Substitutions in a nanobody against a cation transporter

The target, a cation transporter from Azospirillum doebereinerae, or possibly one domain of it: MTDPHPLLRFVSLLSIAHHIPGRIRLKLAAKDTDLADAIAQAKRFGRLVTEAPGIRSVNVNLLARSCVVEYDADRIPPAAWGDLLAGTPSDAAERLLRALTPPAGAA

The starting nanobody: EVQLVESGGGQVETGGSLRLSCQASGSVDTIFYMAWFRQRPGKEREFVATIRIYTGITTYGSSVKGRFTISRDNAKSTVYLQMNSLKPEDTAVYYCYALDIDGYSWGQGTQVTVSS

In silico complex, binder last:
Amino acid sequence: MTDPHPLLRFVSLLSIAHHIPGRIRLKLAAKDTDLADAIAQAKRFGRLVTEAPGIRSVNVNLLARSCVVEYDADRIPPAAWGDLLAGTPSDAAERLLRALTPPAGAA
Amino acid sequence: EVQLVESGGGQVETGGSLRLSCQASGSVDTIFYMAWFRQRPGKEREFVATIRIYTGITTYGSSVKGRFTISRDNAKSTVYLQMNSLKPEDTAVYYCYALDIDGYSWGQGTQVTVSS
């Protein structure tokens, strides 16, 4: 049985390693994740999220278990990342979640 | 869409305990986190606790840390707030909140009253 929202699960594993407005490094928090599945989801994340509104690039480093996202700070408020990942409600965090979890089959 | 129903509110004396429940229904497999907020008399709604549904990662407001515990039962699509060492300042309407990929939902709220 396949997880119906694999990017949602993947995003749930992320934490902020380093952040300046317009550029954020995200790191996988969990160490017990199936490595092959994590690699597959990281590659899918990089491909699909790069096309989202306000995202300029997604650069995945599989060895470091991290990725760097460059984004338009005028379209994605820098605080949205912390709001989303710390669980603070905001409209910007909601839009960011949608950008990071495009539907499967989108394209 | 997600619908949220809170329960477990009531009156309790200072130092007592109470457990709130929030059951989600509808599109529950798209929920990223669930959270508790509260609105104290004359105050704006404030953050209490959150839990990421897929990982169980939790975050707490500073005024409740160490006294309140948020937890989940994914099989029942339910999140709990265990409130210990209650103080009169904890008197509020407690609201459940869920963020999912399509938006957000608020529950109707449940009253907690802590008497001195």

The site spans the target's N-terminal loop and following helix (M1 to L13) and a stretch of helices and loops from L84 to P102. Numbering is sequential along each chain and follows no antibody scheme. All structures and judgments of binding here come from computed predictions, not experiments. Each candidate is compared with the parent, the best design so far, and all substitutions are in the nanobody. The starting design has no reliable pose, so its contacts are unknown.

1. What does I101F, a larger hydrophobic side chain in CDR3, do? The candidate ranks worse than the parent. It has no reliable pose either, so no contact explains the result.

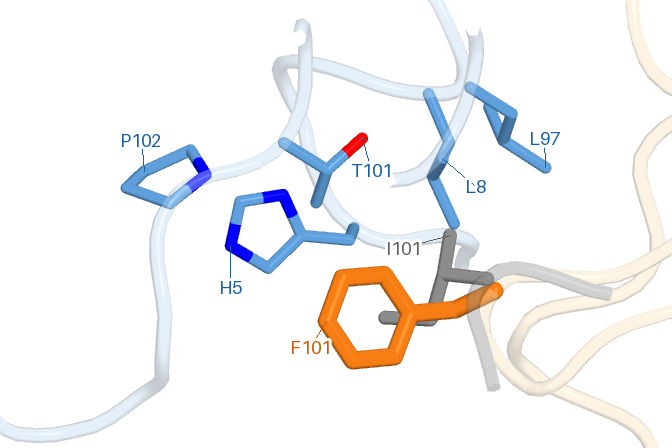
I101F near target H5, L8 and L97, with the old side chain gray, the new one orange and target residues blue. Only one of the repeated predictions is pictured each time, with dashes for its possible hydrogen bonds; the discussion ignores those that don't recur across predictions.

2. How do R52M and T55W in CDR2 fare with Y104R in CDR3? Predicted binding is weaker. A positive charge moves between loops, but the pose stays uncertain and the cause unknown.

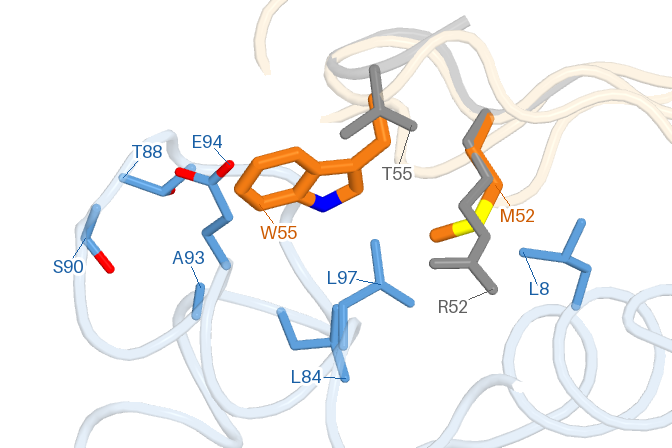
T55W and R52M near target L8, L84 and E94, with the parent overlaid on the candidate's pose.

3. What if Y97R exchanges an aromatic ring for a positive charge at the base of CDR3? The candidate ranks lower, again without a dependable pose to interpret.

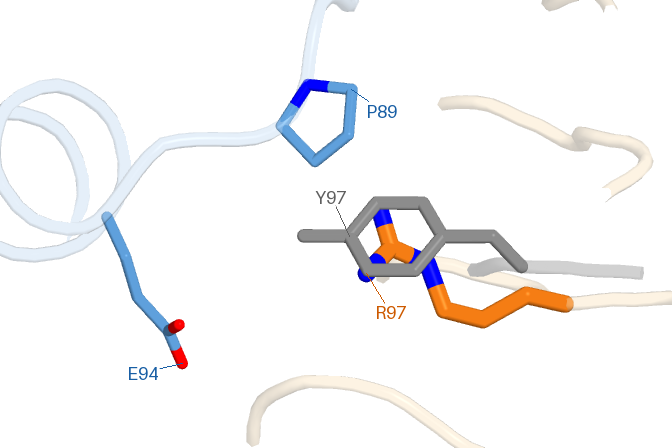
Y97R near target P89 and E94.

4. What comes of I31F in CDR1 with D102S and G103W in CDR3? The set is predicted to destabilize the complex. Adding rings and removing a charge leaves the placement unresolved.

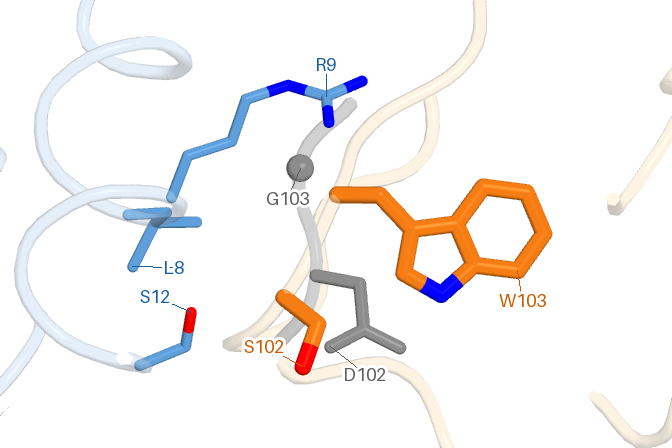
D102S and G103W near target L8, R9 and S12, with the parent overlaid on the candidate's pose.

5. What happens when Y54G removes a ring from CDR2 while Y97W and I101Y enlarge CDR3 side chains? This candidate ranks worse and offers no trustworthy contacts to say why.

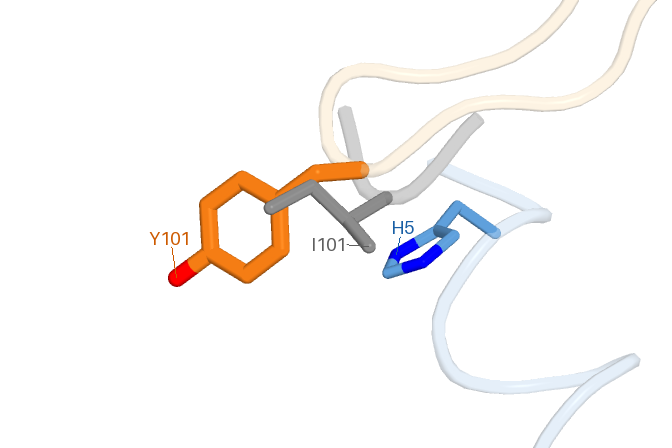
I101Y near target H5, with the parent overlaid on the candidate's pose.

6. How do D29S, R52Y and L99F, one in each CDR, compare with the parent? The nanobody is predicted to bind more weakly. With the pose still unsettled, the reason is unclear.

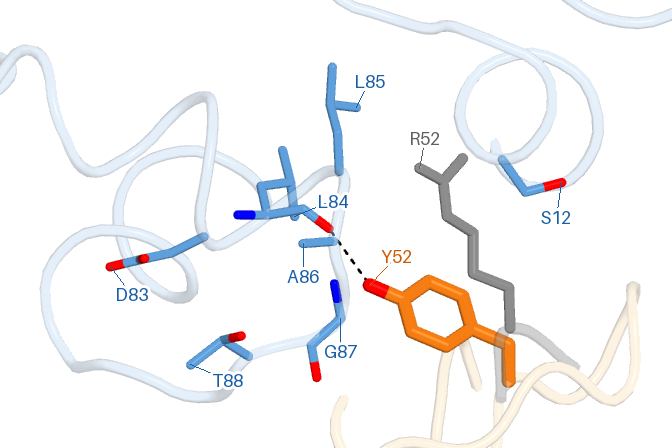
R52Y near target S12 and D83 through T88.

7. What does Y104S, shortening a CDR3 side chain while keeping a hydroxyl, do? The candidate ranks far higher and becomes the parent. A confident pose appears, in which S104 hydrogen bonds to target E94. Serine probably places its hydroxyl against that carboxylate without needing room for a ring.

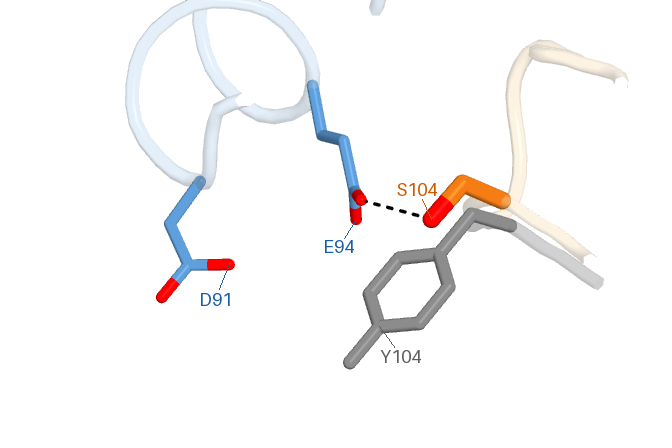
Y104S near target D91 and E94.

8. What follows from M34T, R52W and S104F? M34 in CDR1 has no steady contact, R52 hydrogen bonds to the backbone of target S12, L14 and L85, and S104 bonds to target E94. Predicted binding is far weaker, and the pose becomes uncertain. Phenylalanine cannot supply serine's hydroxyl, a plausible cause, though the other substitutions may contribute.

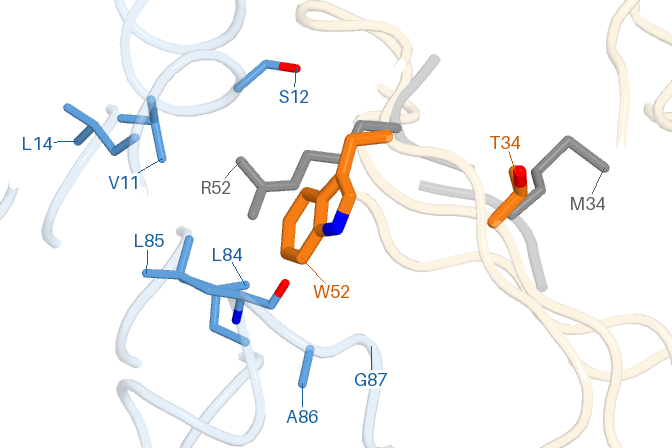
R52W and M34T near target S12, L14 and L85, with the candidate overlaid on the parent's pose.

9. What about V28I and Y33F in CDR1 with R52I? V28 makes no steady contact, Y33 hydrogen bonds to the backbone of target G87, and R52 has its backbone partners. The set is predicted to stabilize the complex and is carried forward. F33 lies against target G87, T88 and P89, while I52 only grazes target S12 and L84 through G87, and I28 still has no steady partner. Nanobody T50 now bonds to the G87 backbone, and nanobody Y54 shifts from target L8 to L13. Nonpolar packing may suit this loop, although no single substitution can be credited.

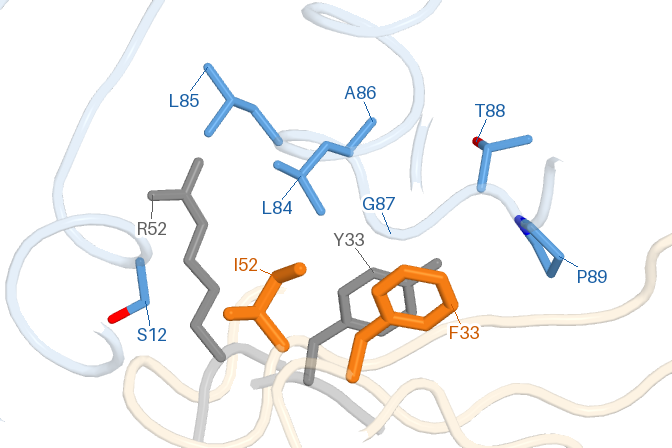
R52I and Y33F near target S12 and L84 through P89.

10. What if F33Y, I52R and S104Y restore the starting residues? F33 covers target G87 through P89, I52 makes light contact, and S104 bonds to target E94 through both side chain and backbone. The candidate ranks far worse. Y33 and R52 regain their hydrogen bonds, but Y104 merely rests against E94. Since candidate 7 does well with Y33 and R52, losing serine probably explains much of the drop.

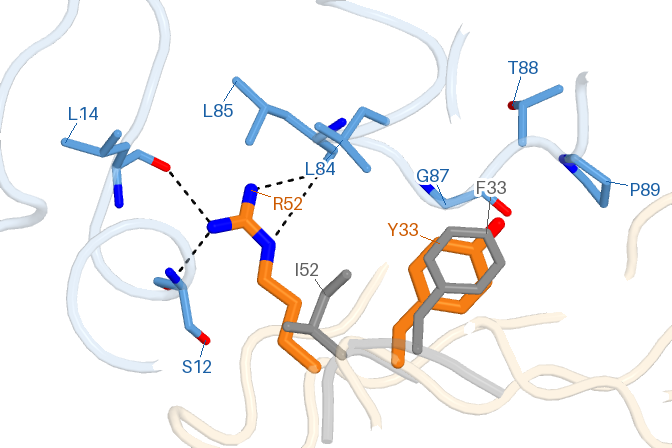
I52R and F33Y near target S12, L14, L85 and G87.

11. What do the smaller side chains of T50S, I52A and L99T do? T50 bonds to target G87, I52 lightly touches the nearby surface, and L99 in CDR3 packs against target E94 and L97. The candidate is predicted to bind much more weakly and has no dependable pose. Trimming all these side chains may remove too much nonpolar surface.

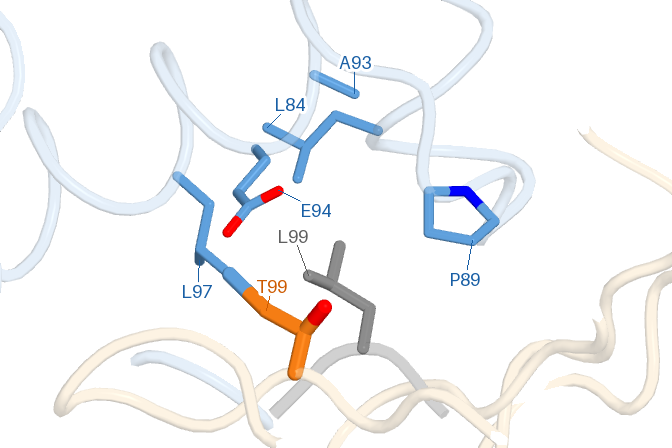
L99T near target L84, A93, E94 and L97.

12. How does L99W fare alongside F33Y and S104Y? The parent's L99 sits against target E94 and L97, F33 against the G87 loop, and S104 bonds to E94. This candidate ranks far lower, with no reliable pose. Tryptophan might crowd the helix, but the other two substitutions also occur in candidate 10, so its share is uncertain.

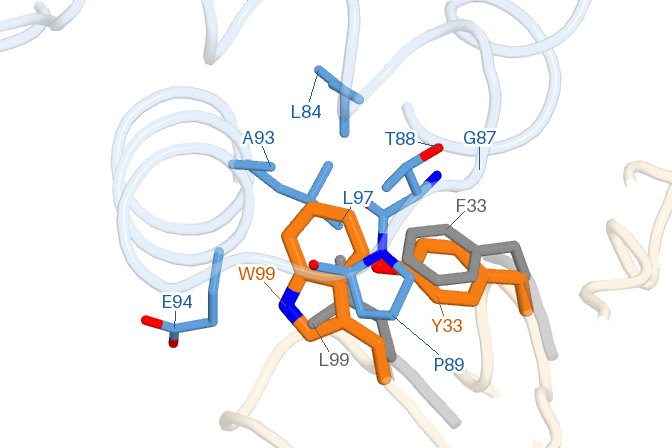
L99W and F33Y near target G87, P89, E94 and L97.

13. What results from T58A in CDR2 with D100S and I101F in CDR3? T58 has no steady contact, D100 brushes target L97, and I101 packs against target L8. Predicted binding is stronger, and this becomes the parent. A58 and S100 add no contacts, but F101 reaches target H5, L8, L97, T101 and P102. Nanobody D29 gains a backbone hydrogen bond with target H5, and nanobody M34 and I53 meet target M1. The ring plausibly helps by bridging both segments of the site, though it is not tested alone here. I101F ranks worse in candidate 1, so its value seems to depend on the surrounding sequence.

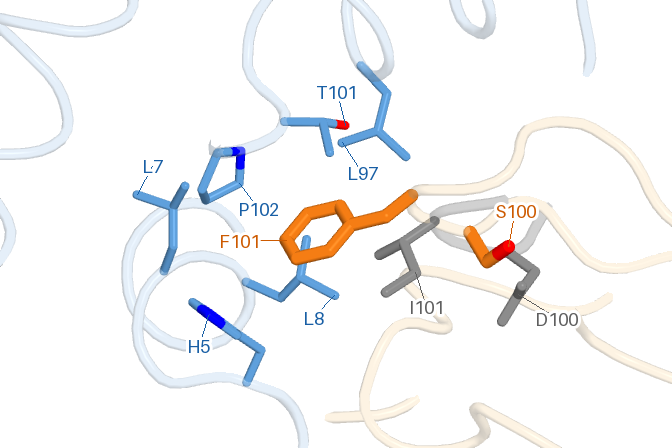
I101F and D100S near target H5, L8, L97, T101 and P102.

14. What do D29T and F32I in CDR1 do with I53Y in CDR2? D29 bonds to target H5, F32 nestles against target L8, V11, S12 and L84, and I53 touches target M1. They are predicted to destabilize the complex greatly, and the pose is no longer reliable. Isoleucine may fill the largely hydrophobic patch less well than a ring, though the effects cannot be separated.

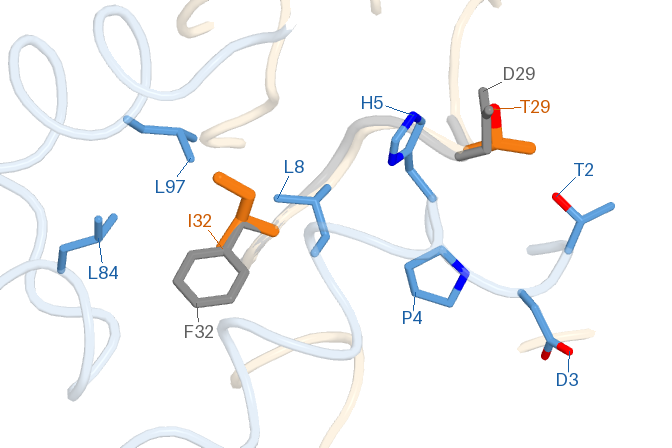
F32I and D29T near target H5, L8 and L84, with the candidate overlaid on the parent's pose.

15. How do Y54Q, G103Y and S104R compare? Y54 lies across target P4, R9, S12 and L13, G103 skims target E94 and R98, and S104 bonds to E94. The candidate ranks much worse. R104 forms salt bridges with target D91 and E94, but Q54 loses P4 and L13 while gaining L8, and Y103 only grazes R98. Charge pairing apparently does not offset the other changes, including the loss of serine's hydrogen bonds.

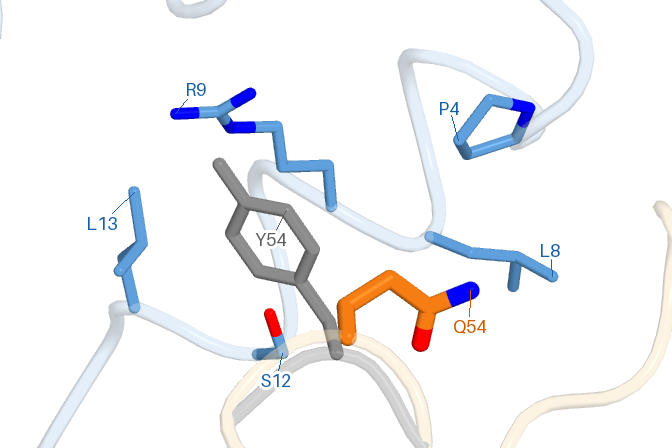
Y54Q near target P4, L8, R9, S12 and L13.

16. What happens with Y54Q, L99F and F101V? Y54 covers the first target helix, L99 meets target E94 and L97, and F101 spans both segments. Predicted binding is much weaker. F99 adds target L84 and A93, but V101 keeps only L8 and L97, and Q54 only P4 and R9. The coverage lost with the rings at 54 and 101 probably outweighs any gain.

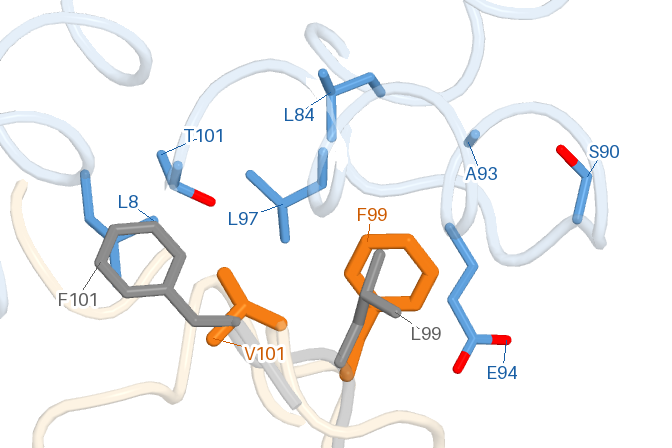
F101V and L99F near target L8, L84, A93, E94 and L97.

17. What does D29E do, lengthening a residue whose backbone bonds to target H5? The candidate ranks about the same, and the parent stays. E29 keeps that bond, which fits a contact made by the main chain.

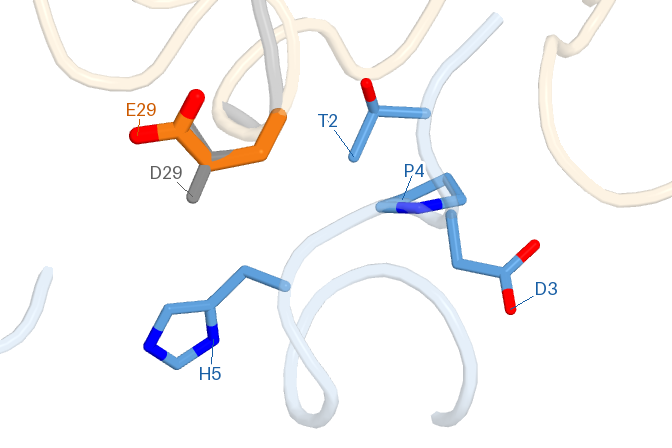
D29E near target T2 through H5.

18. What about F32W, M34V and S104N? F32 occupies the patch around target L8 and L84, M34 touches target M1, and S104 bonds to target E94. The nanobody is predicted to bind far more weakly. W32 trades packing on L84 for a hydrogen bond to its backbone, V34 loses M1, and N104 keeps a side-chain bond to E94 but not the backbone one. These losses may add up.

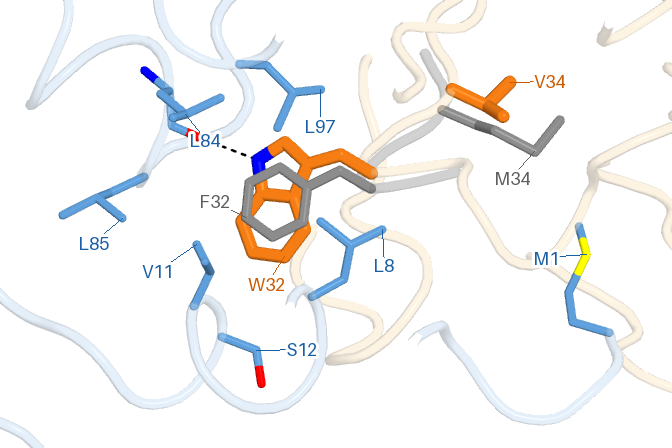
F32W and M34V near target M1, L8, V11, S12 and L84.

19. What follows from D29F and T30S in CDR1 with L99N? D29 bonds to target H5, T30 brushes target L8, and L99 packs against target E94 and L97. The candidate ranks far lower. F29 rests on target P4 without the H5 bond, S30 still only brushes L8, and N99 hardly reaches leucine's partners. The lost bond and a polar amide beside target L97 are both plausible causes.

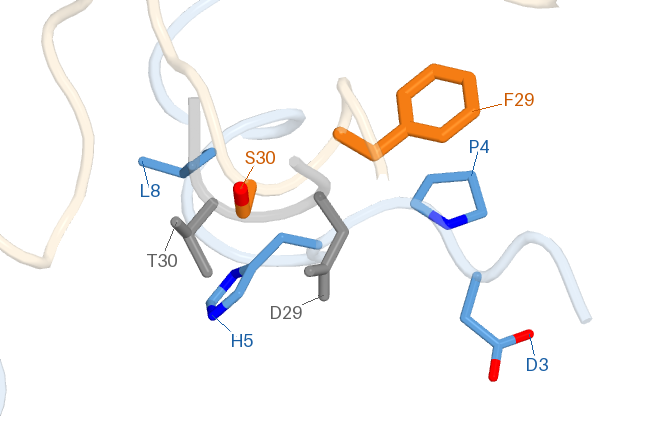
D29F and T30S near target P4, H5 and L8, with the parent overlaid on the candidate's pose.

The best design is candidate 13, which ranks far higher than the start and has a confidently predicted interface. It carries V28I, Y33F, R52I, T58A, D100S, I101F and Y104S.

Its sequence: EVQLVESGGGQVETGGSLRLSCQASGSIDTIFFMAWFRQRPGKEREFVATIIIYTGIATYGSSVKGRFTISRDNAKSTVYLQMNSLKPEDTAVYYCYALSFDGSSWGQGTQVTVSS

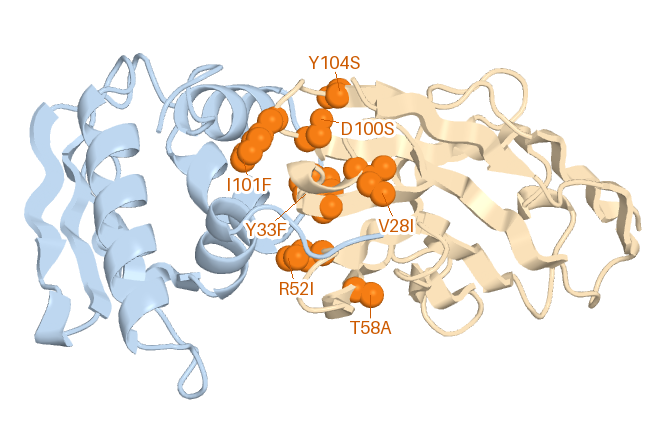
The final complex, with the target pale blue, the nanobody pale orange and the side chains that differ from the start as orange spheres.

For this target, the predictions most clearly favor a small hydroxyl side chain at nanobody position 104, with serine bonding to target E94. They also favor nanobody rings over the target's helices: F32 against L8, V11 and L84, Y54 across P4 through L13, and F101 between L8 and L97. Beside these, nanobody L99 supplies aliphatic packing against target E94 and L97.

On the target's A86 to P89 loop, the favored design has nonpolar F33 and I52, a backbone hydrogen bond from T50, and F37, F47 and Y97 around target P89. At the target's N terminus, nanobody M34, I53, N74 and S77 meet M1, and either aspartate or glutamate at 29 keeps the bond to H5.

The predictions argue against larger residues at 104, losing the rings at 32, 54 or 101, and small polar residues at 99. Most of that evidence comes from grouped substitutions, so it is less certain for any one position. An added salt bridge or hydrogen bond does not by itself mean stronger predicted binding.